Engineer: The target is a conserved protein of the DIM6/NTAB family, from Actinomycetota.

Target sequence: MTLDNTATLGTRFGRPDPQDMRAVLGHFCTGIAVVTGQDGQRPVGFTCQSITSVSLDPPYVSFCPSRGSSTWPLIRAAGRMCINILADDQQSVCAQFARGSEDKFAGIAWSSATNGAPRLHGTLATIEADLEYEHGAGDHTIVVAHVTALQAHPGRPLLFYRGGYGTLGDRRAE

Starting minibinder sequence: MKLTEKDKQIVKDIIDYLKNTIAEGEKKLDLSALYVAFGGDDGDYDFFFDLVFELHKATGDVKEIAEAFQELLDSN

Predicted complex (target, then binder):
């Protein structure tokens, strides 16, 4: 009888659970963005913190939507998006797009970007992009998008660190 | 209410987040930070996030929310 291999249940302690992942990876401070697109004539969007530069030539960015996202499939179908990098006074915008509500754009100032995706106003920066690739990665996908336009504005970023919001302190001298 | 095995895992994830918040000395829940920490627009979590929201509105106390979720888990 070999049931006592379960006596090494301590081997489960070497496997991180989702909260261990969030707690440790949350030390990698990020900005926050809202990814926006059109579902026909209806604007849609979701809050995302996984934005990464991938390539300069061709100009690629990436982000990682959850497979459970109700919004990403709508943006995927359109194939065009705006990535709206939030300013430090936009915590309420972040919150509104992070929830699974029916009208995430209520009270939000926006206009159509050149590629037709909603561009949120008051942001630190906007990135217009076309869907290029999407790869499965466990309970998320890795989206690679081809950047077609960029804008940036004066301001300071809304930050996310260890499960909470932050703001940029003093910038290092010059 | 009956929880699926997937629901039980979601409830456990939320309990762990709330306990970590309490252990870090936070007495109030920042609901928007909760949503961001769980990846935002995740339909699998929507029901339970709505429950967190309602409990937070009623109590304002992270410990009471964690206890309610633990009772939900224990009854399944």
């Amino acid at each position: 009888m070999t049931l006592d291999n379960t006596a090494t249940l301590g081997t489960r302690f070497g496997r991180p659970d989702p909260q261990d992942m969030r707690a440790v990876l949350g030390h990698f401070c990020t900005g926050i963005a809202v990814v926006t697109g059109q579902d026909g004539q209806r604007p849609v969007g979701f809050t995302c913190q996984s934005i990464t530069s991938v390539s300069l030539d061709p100009p690629y960015v990436s982000f990682c939507p959850s497979r459970g996202s109700s919004t990403w499939p709508l943006i995927r179908a359109a194939g065009r998006m705006c990535i709206n990098i939030l300013a430090d006074d936009q915590q309420s915008v972040c919150a509104q797009f992070a929830r699974g509500s029916e009208d995430k754009f209520a009270g939000i100032a926006w206009s159509s970007a050149t590629n037709g995706a909603p561009r949120l106003h008051g942001t630190l920066a906007t990135i217009e992009a076309d869907l290029e690739y999407e790869h499965g990665a466990g309970d998320h996908t890795i989206v690679v998008a081809h950047v077609t336009a960029l804008q940036a504005h004066p301001g300071r970023p809304l930050l996310f660190y260890r499960g909470g919001y932050g703001t940029l302190g003093d910038r290092r001298a010059e | 209410m009956k929880l699926t095995e997937k629901d039980k895992q979601i409830v456990k994830d939320i309990i762990d987040y709330l306990k970590n918040t309490i252990a870090e000395g936070e007495k109030k829940l920042d609901l928007s930070a909760l949503y961001v920490a769980f990846g935002g627009d995740d339909g699998d979590y929507d029901f339970f996030f709505d429950l967190v929201f309602e409990l937070h509105k009623a109590t304002g106390d992270v410990k009471e929310i964690a206890e309610a979720f633990q009772e939900l888990l224990d009854s399944n």

Analyst: The structures here are modeled, and every effect on binding is a prediction drawn from them, not a measurement.

Engineer: Up, down, or flat: how does Y35E in the binder affect binding?

Analyst: Flat, by prediction, so the starting design stays. Tyrosine 35, on helix 2, rests against target A98 and R99 and hydrogen bonds to R99. Glutamate touches both and bonds to the R99 backbone, which may make it an even trade.

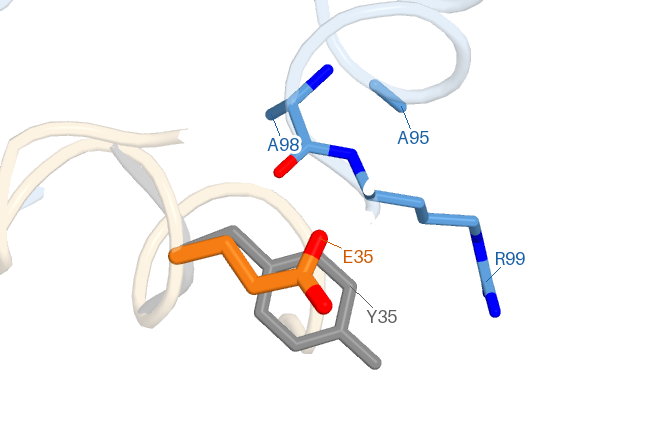
Y35E, with the old side chain gray, the new one orange, and target A95, A98 and R99 blue. The close-ups each come from a single predicted structure, whose polar contacts are dashed; the text counts only contacts that most of the models share.

Engineer: Does G43K leave binding unchanged?

Analyst: No, predicted binding goes up, making this the best design so far. Glycine and lysine at this helix 3 position both form a backbone hydrogen bond with target G68. Binder D42 now leans on G68 too, while binder Y35 loses its hydrogen bond to target R99. Lysine adds no contact itself, so the benefit may be indirect.

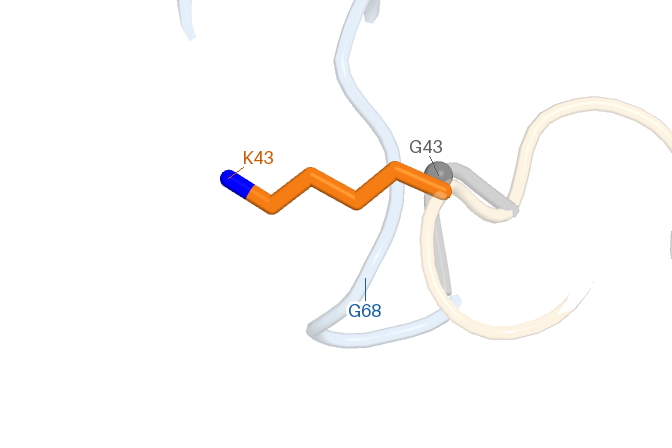
G43K beside target G68.

Engineer: Could G39T, added to that design, weaken the interaction?

Analyst: Yes, it is predicted to weaken it, so glycine stays. This loop glycine grazes target T47, whereas threonine finds no lasting partner. Nearby, binder D42 and K43 lose their hydrogen bonds to target S66 and G68, although contacts with target S70 and Q91 appear. A branched residue may distort a turn that glycine adopts easily.

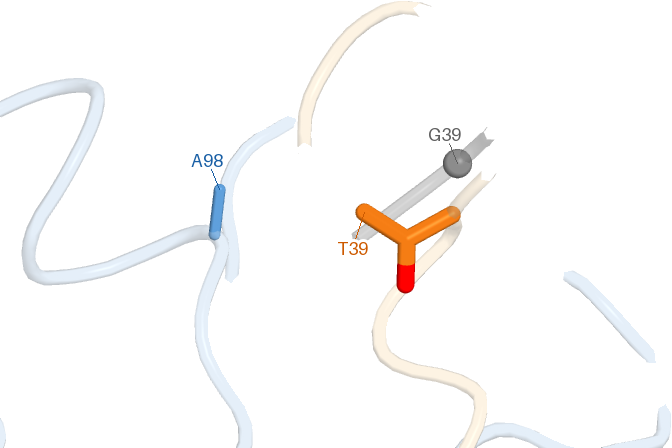
G39T with target A98.

Engineer: Does F53E raise, lower, or preserve binding?

Analyst: It raises predicted binding and joins G43K in the best design so far. In the G43K design, phenylalanine 53 on helix 3 has no stable contact with the target. Glutamate forms a salt bridge with target R99, and pairing those opposite charges is the likely gain.

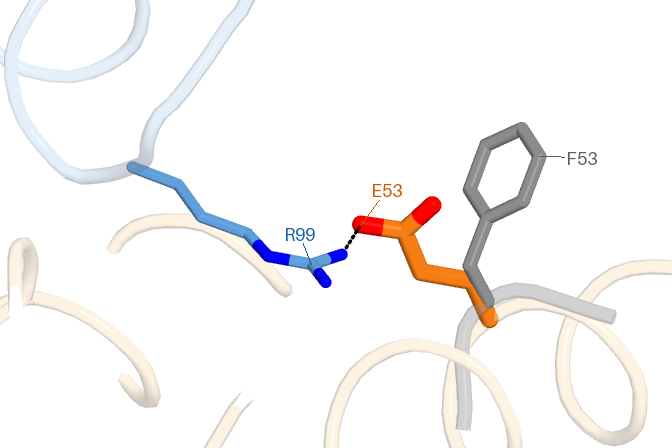
F53E with target R99.

Engineer: If the binder carried N20D, would binding get stronger?

Analyst: No, it is expected to stay about the same, so asparagine remains. On helix 1, it only brushes target R162. Aspartate hydrogen bonds to target Q19 instead, but such a bond may do little more than replace one with water.

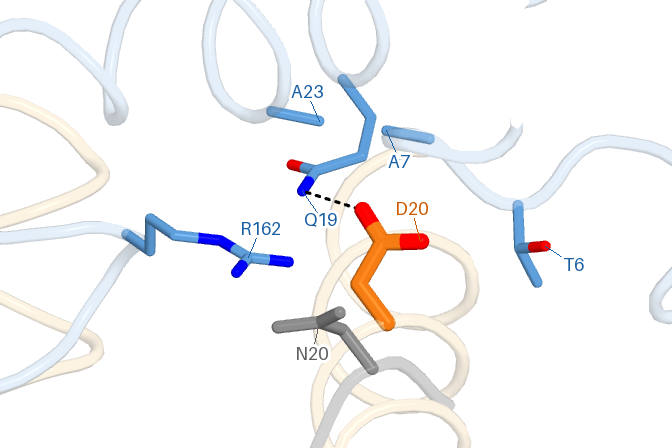
N20D with target Q19, A23 and R162.

Engineer: Up, down, or flat for E53N?

Analyst: Down sharply in the prediction, so glutamate is kept. Neutral asparagine loses the salt bridge to target R99 and holds nothing in its place, while several contacts shift elsewhere. With both phenylalanine and asparagine trailing glutamate, this position seems to need a negative charge that can reach the arginine.

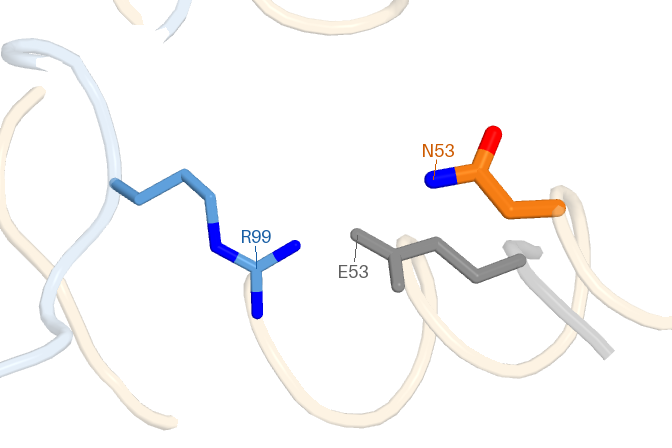
E53N with target R99.

Engineer: Does Y35D leave binding unchanged?

Analyst: No, modeled binding drops a long way, and tyrosine stays. Aspartate gains a salt bridge with target R99 but gives up tyrosine's contact with target A98. The longer glutamate keeps that contact and is tolerated, albeit in the starting design, so reaching A98 may matter more here than charge.

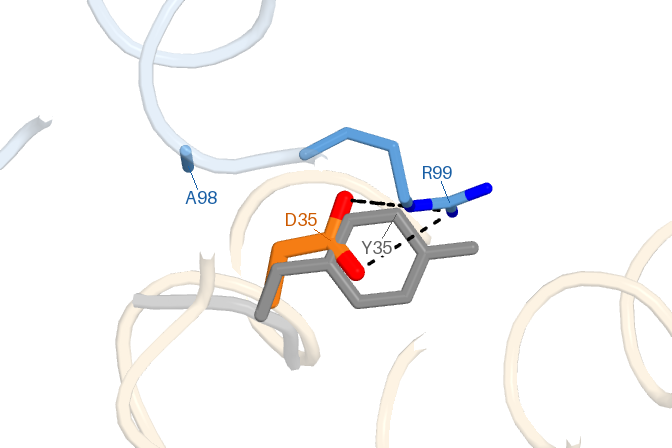
Y35D with target A98 and R99.

Engineer: Could E24N weaken the interaction?

Analyst: Unlikely; predicted binding stays similar, and the substitution is not carried forward. Glutamate 24 on helix 1 forms a salt bridge with target R162, which asparagine hardly reaches. That pair apparently contributes little, unlike the one between binder E53 and target R99.

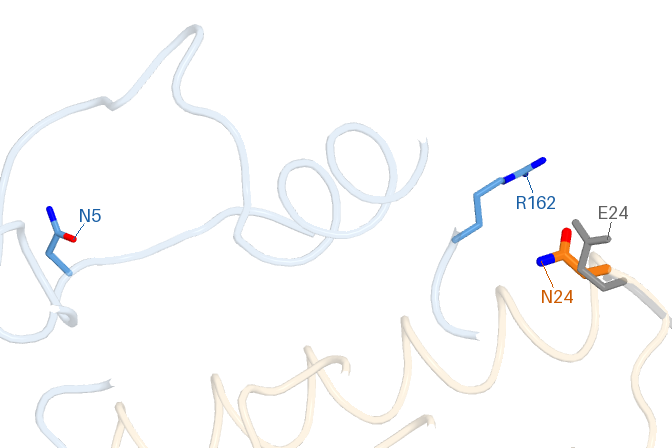
E24N with target N5 and R162.

Engineer: Does V36I raise, lower, or preserve binding?

Analyst: It lowers computed binding, so valine stays. From helix 2, valine sits against target F160. Isoleucine also touches target T47, C94 and Y165, but binder D41 loses its salt bridge with target K104. The extra bulk may nudge the neighboring binder loop out of position, outweighing the added packing.

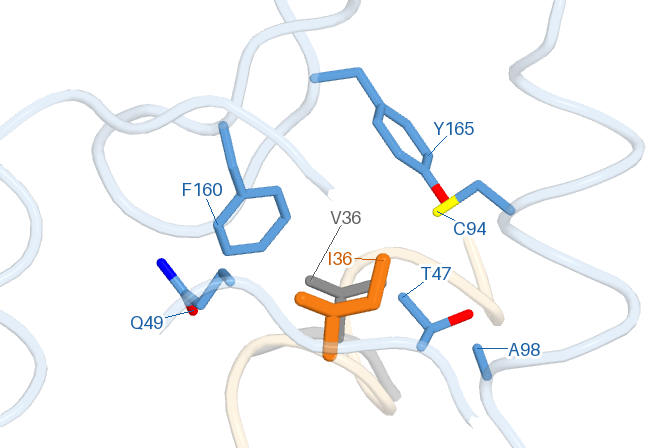
V36I among target T47, Q49, C94, A98, F160 and Y165.

Engineer: With D13H, would binding get stronger?

Analyst: No, it is predicted to weaken instead, and histidine is set aside. Aspartate 13 on helix 1 forms a salt bridge with target R22. Histidine lies against that arginine and hydrogen bonds to it, but is mostly neutral and probably cannot replace the charge pairing. The backbone of binder A37 also loses its bond to R22.

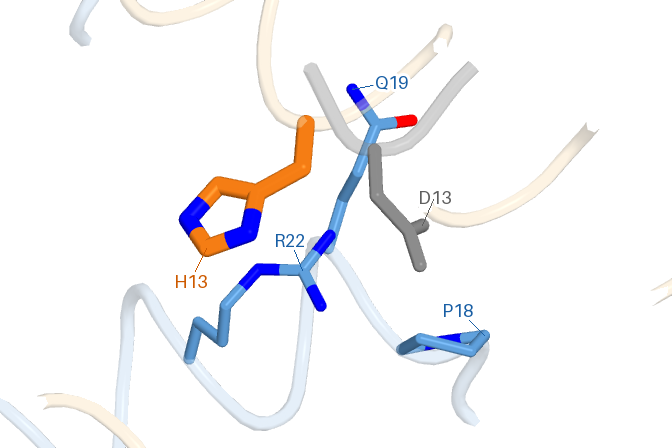
D13H with target P18, Q19 and R22.

Engineer: Is binding up, down, or flat with Y35F?

Analyst: Flat in the model, so tyrosine remains. Both rings lie against target A98 and R99, which suggests that the hydroxyl is dispensable as long as the side chain covers those two residues.

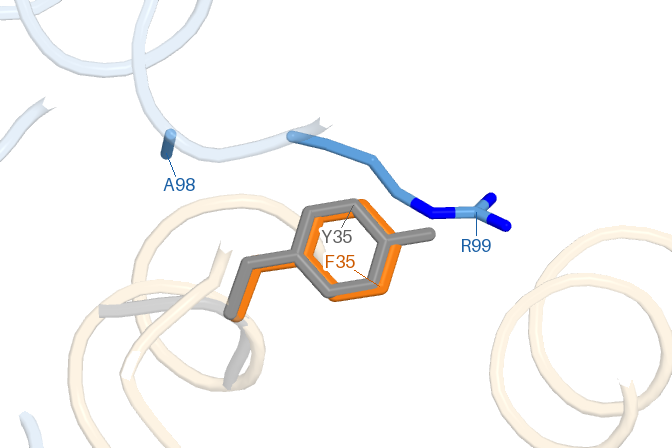
Y35F with target A98 and R99.

Engineer: Does D13L leave binding unchanged?

Analyst: No, predicted binding goes down, and leucine is not kept. It trades the salt bridge with target R22 for packing against target P18 and Q19. Binder Y17, E24 and D30 also lose interactions with target G163, R162 and Y165, respectively. Hydrophobic contact seems a poor replacement for the charge.

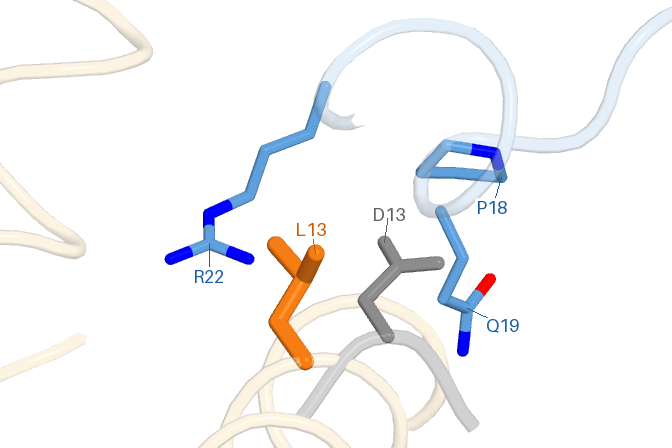
D13L with target P18, Q19 and R22.

Engineer: Could D13E weaken the interaction?

Analyst: Unlikely; it is predicted to strengthen it, and the best design so far becomes D13E/G43K/F53E. Glutamate keeps the salt bridge with target R22 and adds packing against target P18 and Q19, presumably because its extra methylene lets it do both. Elsewhere, binder V36 gains contact with target Y165, and binder D41 and K43 with target S70.

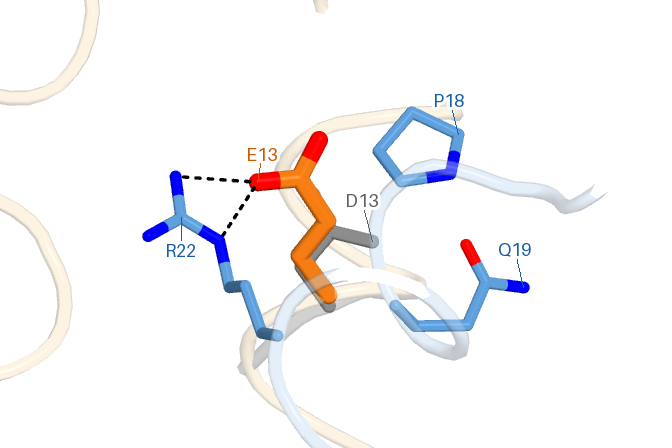
D13E with target P18, Q19 and R22.

Engineer: Does K43A raise, lower, or preserve binding?

Analyst: It lowers modeled binding, so lysine stays. Alanine retains the backbone hydrogen bond with target G68 but loses the contact lysine now makes with target S70. Since glycine also ranks below lysine, a long side chain appears useful, though length and charge are not separated here.

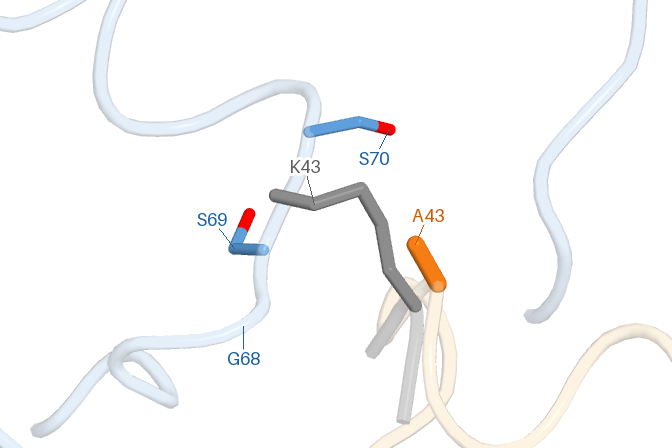
K43A with target G68, S69 and S70.

Engineer: If the binder carried A33L, would binding get stronger?

Analyst: No, it is expected to weaken greatly, so alanine remains. This helix 2 alanine nestles against target F160 and Y165. Leucine touches both and target G164 as well, but binder Q9 loses hold of target P18 and Q19, and binder E13 of Q19. The larger side chain may wedge helix 1 away from the target.

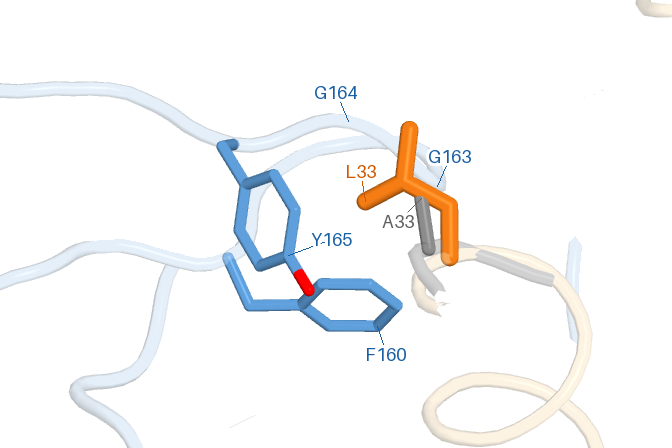
A33L with target F160, G163, G164 and Y165.

Engineer: Up, down, or flat: what does D16G do?

Analyst: Flat, as predicted, and aspartate is retained. It rests on target Q19 from helix 1, while glycine scarcely meets that residue. This contact seems to count for little.

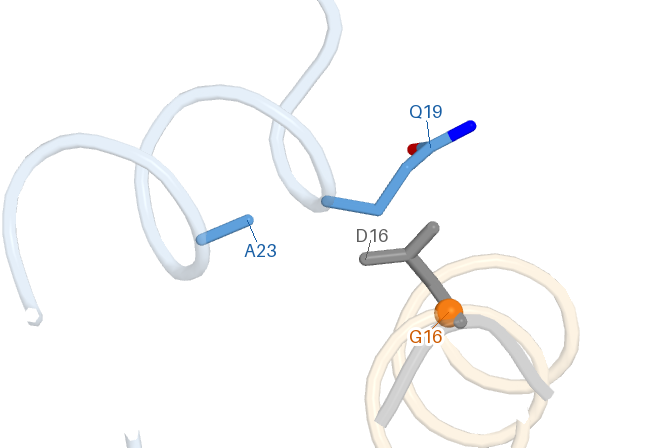
D16G with target Q19 and A23.

Engineer: Does E13Y leave binding unchanged?

Analyst: No, predicted binding falls steeply, so glutamate stays. Tyrosine still covers target P18 and Q19, and it touches and hydrogen bonds to target R22, but the salt bridge is gone. Binder Y17 also parts from target G163. As with histidine and leucine, the missing negative charge is a likely cause, perhaps compounded by bulk.

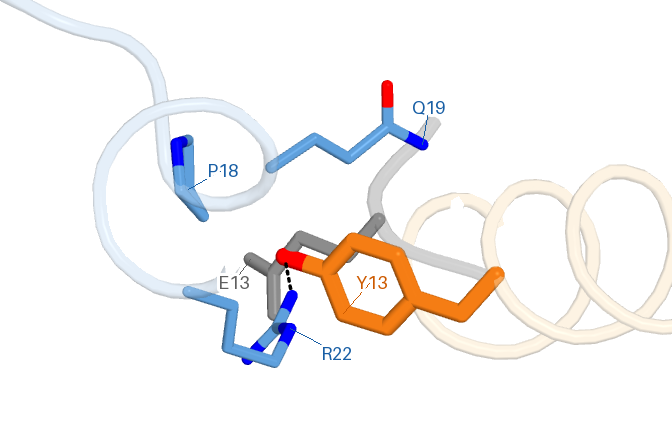
E13Y with target P18, Q19 and R22.

Engineer: Which design ranks highest overall?

Analyst: D13E/G43K/F53E, whose predicted binding is far better than that of the start, with a confidently modeled interface.

Final sequence: MKLTEKDKQIVKEIIDYLKNTIAEGEKKLDLSALYVAFGGDDKDYDFFFDLVEELHKATGDVKEIAEAFQELLDSN

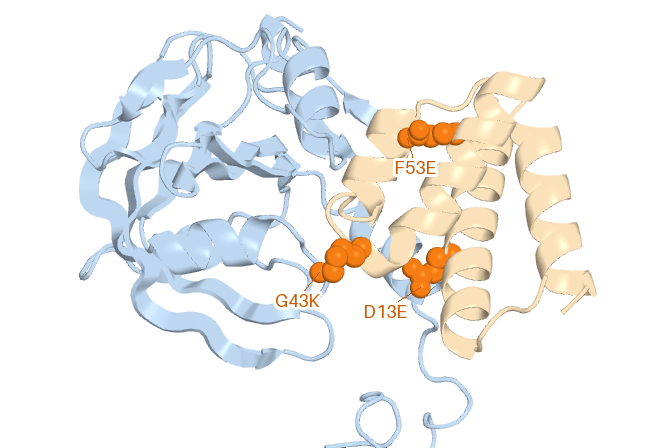
The whole final complex, with the target pale blue, the binder pale orange, and the side chains changed by D13E/G43K/F53E as orange spheres.

Engineer: What does this target want from a binder?

Analyst: The predictions favor acidic side chains that reach target R22 and R99. At binder position 13, glutamate does best, pairing with R22 while lying against target P18 and Q19. At binder position 53, glutamate pairs with R99, as do binder D46 and D50. Placement matters, since the salt bridge from binder E24 to target R162 appears dispensable.

On helix 2, the predictions favor small nonpolar residues, alanine at 33 and valine at 36, against the rings of target F160 and Y165. Binder position 35 suits a side chain that spans target A98 and R99, such as tyrosine or phenylalanine.

After that helix, they favor glycine at 39 and lysine at 43. Between these, binder D41 hydrogen bonds to target S69, S70 and T71 and pairs with target K104, while binder D42 bonds to target S66. Neither aspartate is varied, so their importance is inferred from contacts alone.

The changes predicted to cost binding, and so to avoid, are removing the charge at binder 13 or 53, enlarging 33 or 36, shortening 35 to aspartate, putting threonine at 39, and trimming 43. Several of these add contacts locally while others are lost farther away, so each substitution is best judged across the whole interface.